# A nanobody against TusB: which side chains suit which part of the surface?

Target: the sulfurtransferase complex subunit TusB from Denitrificimonas caeni, possibly one domain of it: MTTLHILNAAAAQSTQLQSCLRFLSAEDAILLCGEAVQALRAQSLAAQQLLACEQTYALYALEEDVLARGIDATAMPVTLVDYPAFVALTLTYTRVNSWT

Starting binder, a nanobody numbered sequentially along the chain: DVQLQASGGGSVQAGGSLRLSCVASQNISNLIEMGWYRQVPGSQRERVALIDSRNSHYAGSVEGRFTISRDNAKNSIYLQMNNLKPEDSAVYYCRAVGGGIYWGQGTQVTVSS

Computed backbone of the complex, before any changes:
Amino acid sequence: MTTLHILNAAAAQSTQLQSCLRFLSAEDAILLCGEAVQALRAQSLAAQQLLACEQTYALYALEEDVLARGIDATAMPVTLVDYPAFVALTLTYTRVNSWT
Amino acid sequence: DVQLQASGGGSVQAGGSLRLSCVASQNISNLIEMGWYRQVPGSQRERVALIDSRNSHYAGSVEGRFTISRDNAKNSIYLQMNNLKPEDSAVYYCRAVGGGIYWGQGTQVTVSS
């Protein structure tokens, strides 16, 4: 049983990232979109939290949102996805949980 | 469904090298990502390396020693493991994501001190 966790708000304005990380199960995924992609900025507190998590999870981000904000995500273990791949991810995982 | 066949495991002395291969039954250019994971009995699988069409990423414990690569023409990914340490001993699994989550059968890596 695998869950795709979708985050769309900046970590500084929300406890959602911390809550999501606490609820992760092994082989879950996190997808960042909207302002949540700011968590991919190297040296940010949010990036450190994503890297420090003990649970094994897959990390995705909507490419359009990353590019629009000029974020260099090459240091992060993130796979950038376009909208068709995003839709495929929502069908790949058995549950989808949106953290709005 | 994507079938994944992993190979290349074996026994080696510390400081040695091994190269793992994973062949997919379908065109890997359509997959969202692939990667290598490893598991020691009694622990959960841990991520070792990831690769997609643009980037690769590594666990901190293997960075600088392991290299993941992809050959779309052969529908394969590889893991070149150099300067192996006893703590690298595990069953290594290939994983793919795209239309589903697919795991290969494991290949055992054993590093003797």
């Amino acid at each position: 049983m695998t869950t795709l966790h979708i985050l769309n708000a900046a970590a500084a304005q929300s406890t959602q990232l911390q809550s999501c990380l606490r609820f992760l199960s092994a082989e879950d995924a996190i997808l960042l979109c909207g302002e949540a992609v700011q968590a991919l900025r190297a040296q940010s507190l949010a990036a450190q939290q994503l890297l420090a998590c003990e649970q094994t999870y897959a990390l995705y981000a909507l490419e359009e949102d990353v590019l629009a904000r000029g974020i260099d995500a090459t240091a992060m273990p993130v796979t950038l996805v376009d909208y068709p791949a995003f839709v495929a991810l929502t069908l790949t995982y058995t549950r989808v949980n949106s953290w709005t | 469904d994507v079938q994944l066949q992993a190979s290349g495991g074996g026994s080696v002395q510390a400081g040695g090298s091994l190269r793992l291969s994973c062949v997919a039954s379908q065109n890997i250019s359509n997959l969202i990502e692939m990667g290598w994971y490893r598991q020691v009995p009694g622990s959960q699988r841990e991520r070792v390396a990831l690769i997609d069409s643009r980037n690769s990423h590594y666990a901190g414990s293997v960075e600088g020693r392991f290299t993941i690569s992809r050959d779309n023409a052969k529908n394969s990914i590889y893991l070149q493991m150099n300067n192996l340490k006893p703590e690298d001993s595990a069953v290594y699994y290939c994983r793919a994501v795209g239309g589903g989550i697919y795991w290969g059968q494991g290949t055992q890596v054993t590093v003797s001190s």

Structures and outcomes alike are computed, not measured, so every statement about binding here is a prediction.

## The CDR3 loop beside T92 and Y93

Predicted binding after G100L, made on the starting binder: up, down, or flat?

Result: Down, by a large margin in the model. The starting binder remains the parent. Binder G100, in CDR3, sits near the target's helix residue T92 without a firm contact. With L100 the model no longer settles on a reliable placement, so there are no new contacts to read. Leucine is much bulkier than glycine, and a likely reason is that this tight spot has no room for it.

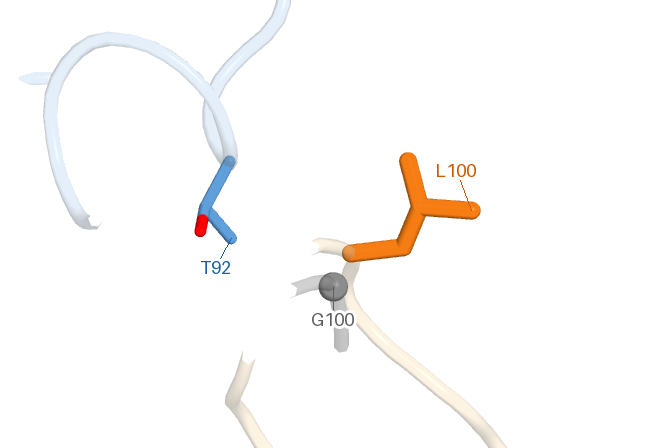
Close-up of G100L beside target residue T92, with the old side chain in gray, the new one in orange and the target's residues in blue. Throughout, dashed lines are the polar contacts of just the one model drawn; the discussion ignores those that don't recur across predictions.

My supervisor asked me to check this one: is the R54G/N55T/I101P version predicted to be a better binder than the parent?

Result: No, it is predicted to be a far poorer binder, and the parent stays. In the parent, R54 in CDR2 forms a salt bridge with the target's E63, N55 lies near the target's T74, and I101 in CDR3 packs against the target's T92 and Y93. The edited binder has no dependable modelled placement. Glycine cannot replace arginine's charge, which may contribute, but the round cannot divide the blame among the three edits.

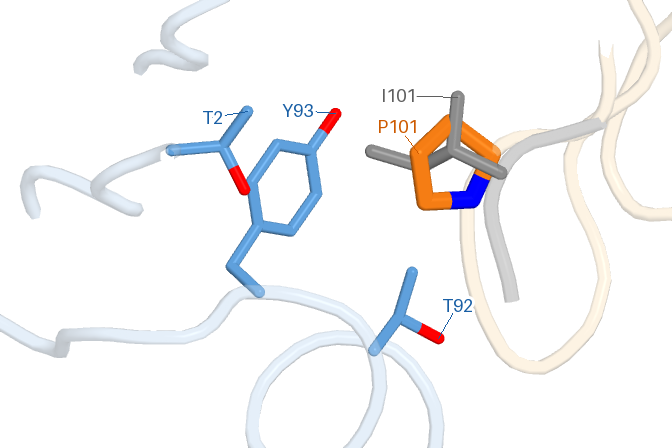
Close-up of I101P, the variant laid onto the earlier design's pose, with target residues T2, T92 and Y93.

Would R95K/V97P/G100N be a predicted gain or loss for binding to the target?

Result: A loss, and a large one by prediction; the parent is unchanged. All three binder positions are in CDR3 and touch the target only lightly: R95 near Y93, V97 near Y60, L89 and T92, and G100 near T92. None of these contacts survives in a trustworthy model. Proline stiffens a backbone, so V97P could be disturbing the loop, though the other two edits cannot be cleared.

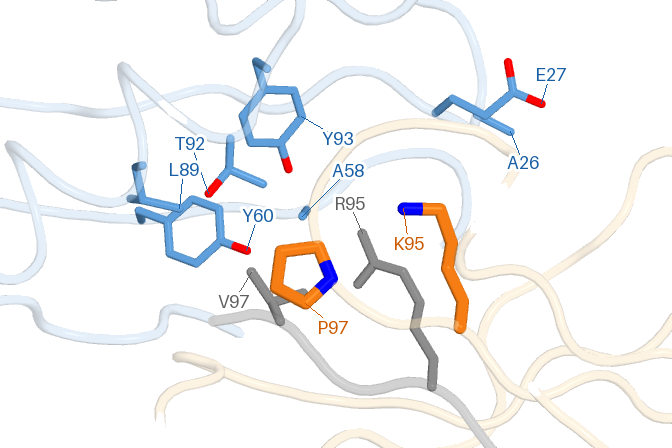
Close-up of V97P and R95K, with target residues A26, E27, A58, Y60, L89, T92 and Y93.

## All three loops, from Y60 to A88

In the computational model, does E33D/R54Y/G99L tighten or loosen the complex with the target?

Result: It tightens the predicted complex, a plain improvement, and all three edits are carried forward into a new parent. In CDR1, E33 packs on the target's Y60 and hydrogen-bonds to its T79; D33 keeps the packing but hydrogen-bonds to Y60 instead. In CDR2, Y54 gives up R54's salt bridge with the target's E63 and finds no lasting partner. In CDR3, G99 only grazes T92, while L99 packs on the target's A88.

The framework shifts too: binder E46 now packs on the target's Q55, and R47 bonds to the backbone of E54 and Q55, while Y37 and R45 lose their contacts with T56. The new nonpolar pairing of L99 with A88 may help, but the edits came together and none can be credited alone.

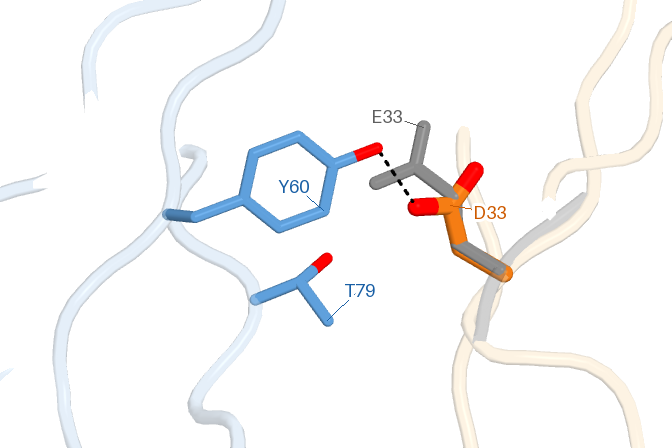
Close-up of E33D, with target residues Y60 and T79.

Predicted binding after V97I/G98P/L99R: up, down, or flat?

Result: Far down in the prediction, so the parent holds. Before the edits, binder V97 lies close to the target's Y60 and L89, the backbone of G98 hydrogen-bonds to T92, and L99 packs on A88. Afterwards no placement is reliable enough to show contacts. L99R puts a charge where a nonpolar side chain had met alanine, a plausible cost, but the three CDR3 edits are not separated.

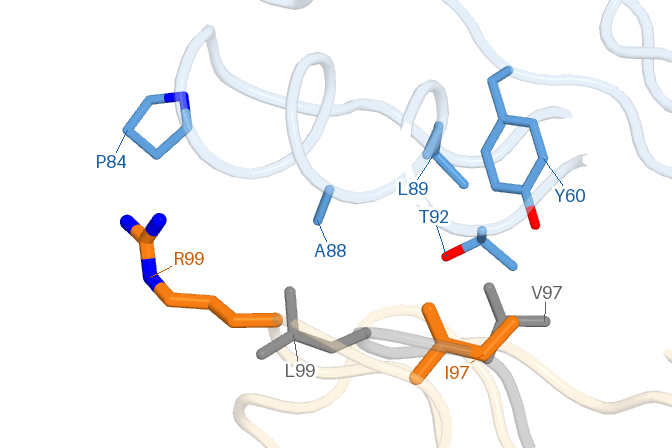
Close-up of V97I and L99R, with target residues Y60, P84, A88, L89 and T92.

My supervisor would like this checked as well: is the I32F/D33G/G98P version a better binder than the parent, according to the model?

Result: No, it is a much poorer binder by prediction, and the parent stays. In CDR1, I32 packs on the target's Y60 and L89, and D33 both packs on Y60 and hydrogen-bonds to it. In CDR3, G98 offers its backbone bond to T92. The model finds no convincing arrangement for the edited trio. Glycine has no side chain with which to replace D33's bond, which is one possible factor among three edits.

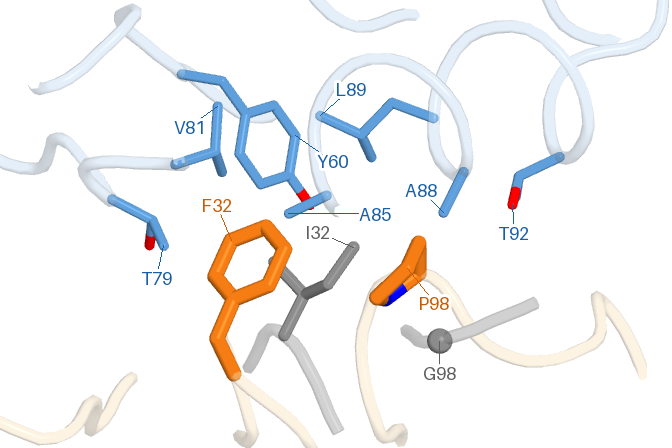
Close-up of I32F and G98P, the variant laid onto the earlier design's pose, with target residues Y60, T79, V81, A85, A88, L89 and T92.

## CDR2 position 54 and its surroundings

Would Y54F be a gain or a loss for predicted binding to the target?

Result: Neither one; the prediction is about level, and the parent is kept. Binder Y54, in CDR2, has no lasting contact with the target, and neither does F54. The edit removes only a hydroxyl group, and since that group has no partner in the model, its absence probably costs little.

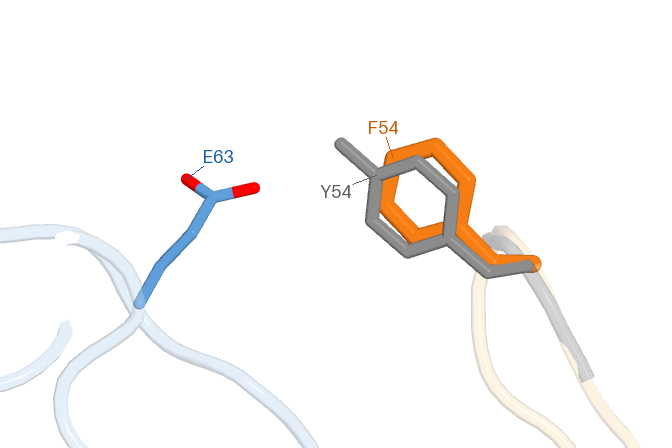
Close-up of Y54F, with target residue E63.

In the computational model, does Y54W/G98R tighten or loosen the complex with the target?

Result: Neither; the modelled complex is about as strong as before, and the parent stays. W54 comes near the target's L80 without settling on it. In CDR3, R98 loses the backbone hydrogen bond that G98 makes to T92. Its neighbour L99 makes a backbone bond to T92 instead, and also packs on the target's L91. Those gains may offset the loss.

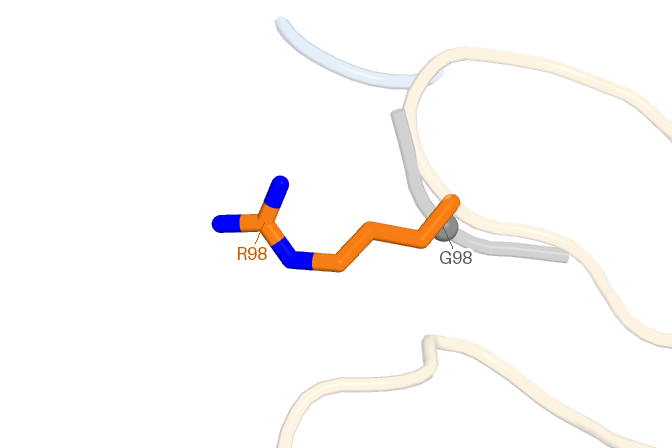
Close-up of G98R, where no target residue is close enough to be drawn.

## CDR1 and CDR3 over the helices

Predicted binding after I32L/V97A/G100P: up, down, or flat?

Result: Sharply down, by prediction, and the parent is unchanged. I32 packs on the target's Y60 and L89, V97 sits close to the same two residues, and in this parent the backbone of G100 hydrogen-bonds to T92. The edited binder yields no dependable contacts. V97A trims a nonpolar side chain and may weaken the fit, but the other edits fall at contact positions too.

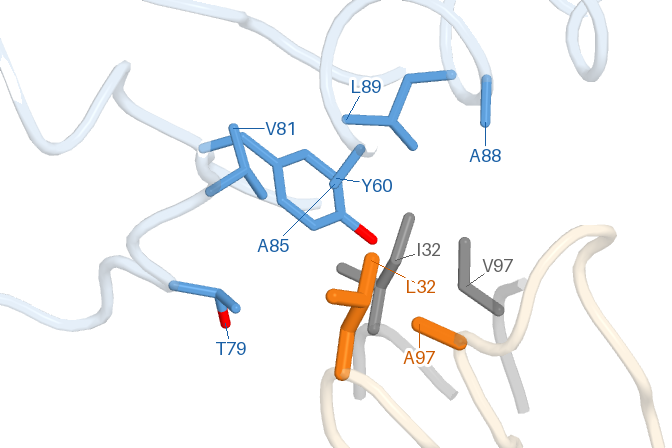
Close-up of I32L and V97A, with target residues Y60, T79, V81, A85, A88 and L89.

Another check for my supervisor: is D33L/L99N/I101K the better binder in the model, compared with the parent?

Result: No, it is predicted to be far poorer, and the parent remains. The edits remove D33's hydrogen bond to the target's Y60, L99's packing on A88, and I101's packing on T92 and Y93. No credible new placement emerges. Polar asparagine and charged lysine are probably poor stand-ins for nonpolar side chains here, though the round does not show which edit matters most.

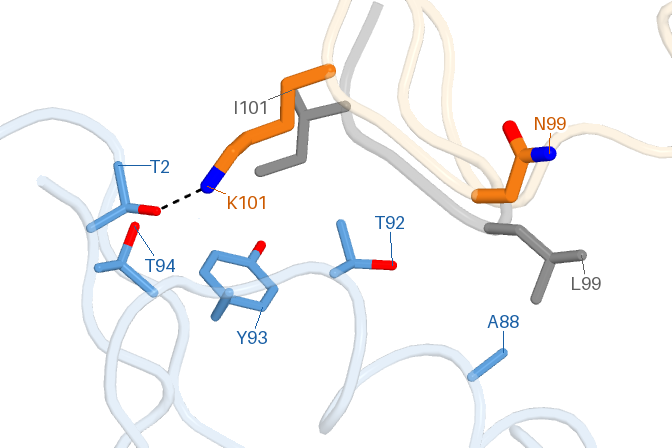
Close-up of I101K and L99N, with target residues T2, A88, T92, Y93 and T94.

## CDR2 along the 76–79 stretch, with CDR1 position 31

Would S56T be a gain or a loss for binding to the target, as predicted?

Result: A gain, of plain size, and T56 is carried forward into the new parent. Binder position 56 is in CDR2, yet neither S56 nor T56 has a lasting contact with the target. The edit is made alone, so the predicted gain belongs to it, but the contacts do not explain it.

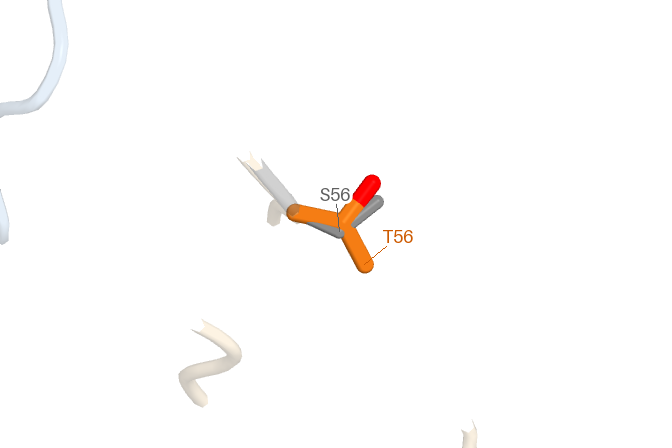
Close-up of S56T, where no target residue is close enough to be drawn.

In the computational model, does L31F/H57F tighten or loosen the complex with the target?

Result: It loosens the predicted complex severely, and the parent stays. In CDR1, neither L31 nor F31 holds on to the target. In CDR2, H57 packs on the target's P77, and F57 spreads that packing to A75 and M76. Elsewhere, binder R47 loses its salt bridge and hydrogen bond to E54 but packs on P77, and E46 leaves Q55, while Y37 and R45 regain T56. Losing the charge pairing at E54 may outweigh the added packing.

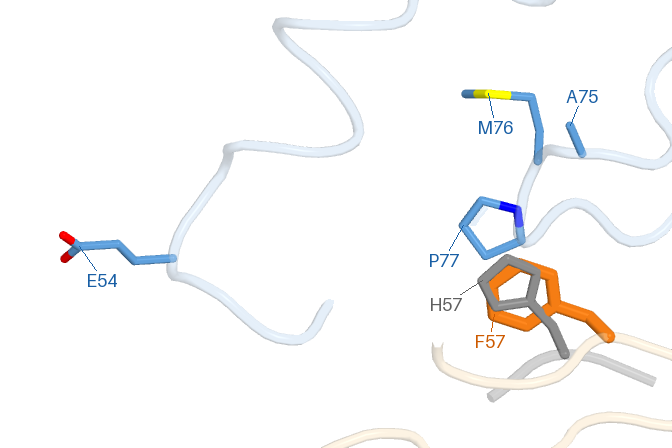
Close-up of H57F, with target residues E54, A75, M76 and P77.

Predicted binding after D52K/L99V/G100Y: up, down, or flat?

Result: Down, plainly, in the prediction; the parent holds. In CDR2, D52 hydrogen-bonds to the target's T79 and packs on it. K52 still packs there, but now bonds to the backbone of M76 and V78. In CDR3, V99 trades packing on A88 for a backbone bond to T92, while Y100 loses the backbone bond G100 had made to T92. D33 also gains a bond to T79, and binder R45 a salt bridge with the target's E27. With contacts both won and lost, the cause stays unclear.

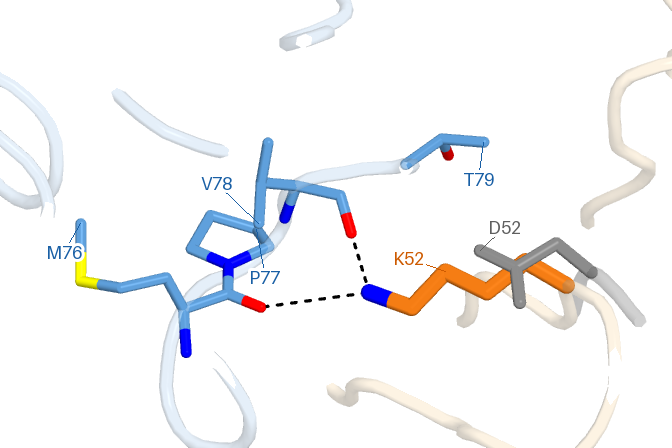
Close-up of D52K, with target residues M76, P77, V78 and T79.

My supervisor has one about L31F/S53R: does the model expect it to be a better binder than the parent?

Result: Yes, it is the better binder by prediction, with a plain gain, and both edits are carried forward. Position 31 is in CDR1 and position 53 in CDR2. Neither the old nor the new side chains make a lasting contact with the target, so the contacts offer no explanation, and the two edits cannot be told apart.

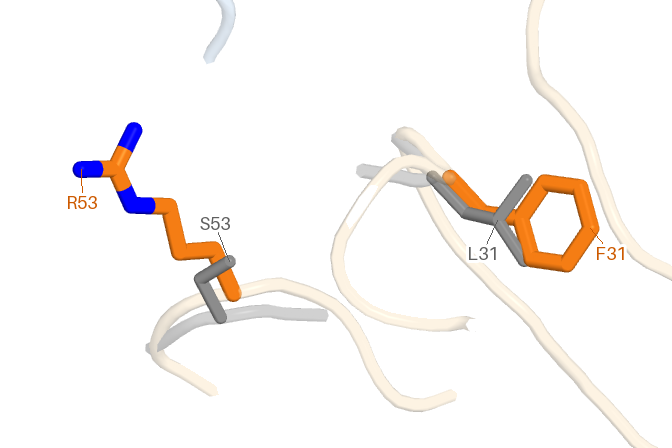
Close-up of L31F and S53R, where no target residue is close enough to be drawn.

## I32, H57 and I101 at their contacts

Would I32V/D52T/H57S be a predicted gain or loss for binding to the target?

Result: A loss, and a large one in the model; the parent stays. V32 still packs on the target's A85 and L89 but no longer on Y60. T52 packs on T79 without D52's hydrogen bond. S57 keeps P77 and bonds to T79, but gives up H57's bond to the backbone of M76. Binder Y54 and N55 pick up E63 and the backbone of V78, while E46 and R47 lose contacts at Q55 and E54. Valine is smaller than isoleucine, which may explain the lost Y60 packing, but not necessarily the whole outcome.

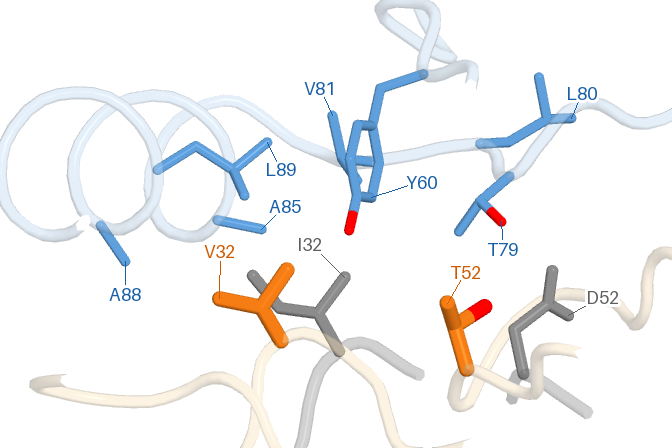
Close-up of I32V and D52T, with target residues Y60, T79, L80, V81, A85, A88 and L89.

In the computational model, does I32V/I101T tighten or loosen the complex with the target?

Result: It loosens the modelled complex greatly, and the parent is kept. I32 packs on the target's Y60, A85 and L89, and I101 on its T2, T92 and Y93. Neither set of contacts can be traced in a reliable model afterwards. Both edits shrink a nonpolar side chain, which probably weakens the packing, though their shares are unknown.

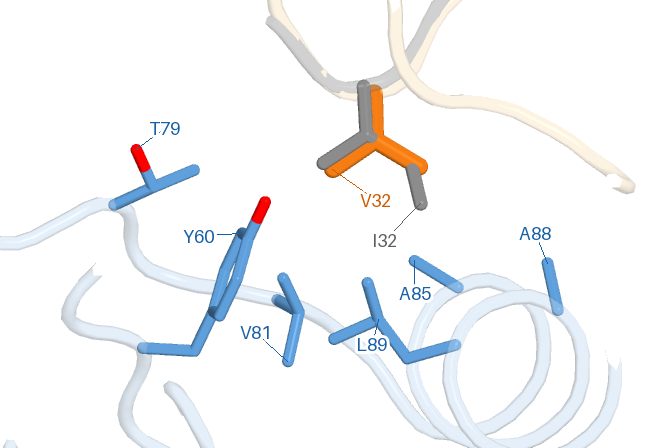
Close-up of I32V, with target residues Y60, T79, V81, A85, A88 and L89.

Predicted binding after H57R/G98N/I101T: up, down, or flat?

Result: Far down, as modelled, so the parent stands. H57 bonds to the backbone of the target's M76 and packs on P77, G98 makes its backbone bond to T92, and I101 packs on T2, T92 and Y93. The edited binder has no trustworthy placement. Threonine is smaller and more polar than isoleucine, a possible contributor, but the other two edits are equally open to suspicion.

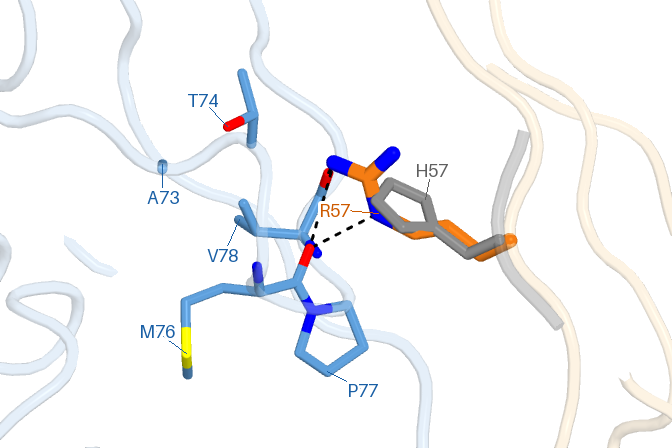
Close-up of H57R, with target residues A73, T74, M76, P77 and V78.

## What does this target want from a binder?

The best design overall is the parent left standing, which carries E33D, R54Y, G99L, S56T, L31F and S53R. It is predicted to bind far better than the starting binder.

Final binder: DVQLQASGGGSVQAGGSLRLSCVASQNISNFIDMGWYRQVPGSQRERVALIDRYNTHYAGSVEGRFTISRDNAKNSIYLQMNNLKPEDSAVYYCRAVGLGIYWGQGTQVTVSS

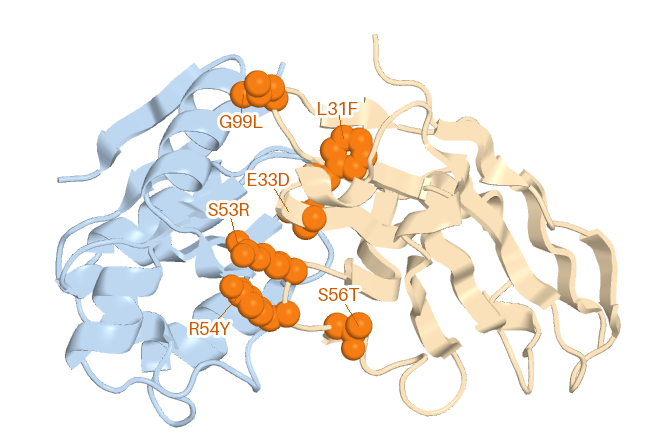
The whole final complex, target in pale blue and binder in pale orange, with the side chains that differ from the start as orange spheres.

The predictions favor nonpolar side chains where the binder meets the target's helices: I32 over Y60, A85 and L89, L99 on A88, and I101 by T2, T92 and Y93. Every replacement tried for these three does worse, but always in company, so the evidence against any single one is indirect.

They also favor keeping the polar contacts: D33 with Y60, D52 with T79, H57 with the backbone of M76, and R47 with E54. Edits at 33, 52 and 57 accompany losses, except E33D, which arrives within a gain. R47 is never edited, so its importance is inferred from its contacts.

Glycine looks best at 100: leucine alone is predicted to be far worse, and no bundle with another residue there does well. Position 98 is less clear, since proline and asparagine appear in heavy losses but arginine in a level result.

Position 54 seems tolerant. The salt bridge to E63 looks dispensable, and removing tyrosine's hydroxyl changes little. T56 is favored on its own evidence, F31 and R53 only as a pair, and none of the three for a reason visible in the contacts. What to avoid, then, is bulk at 100, and charge or lost nonpolar surface at 32, 99 and 101.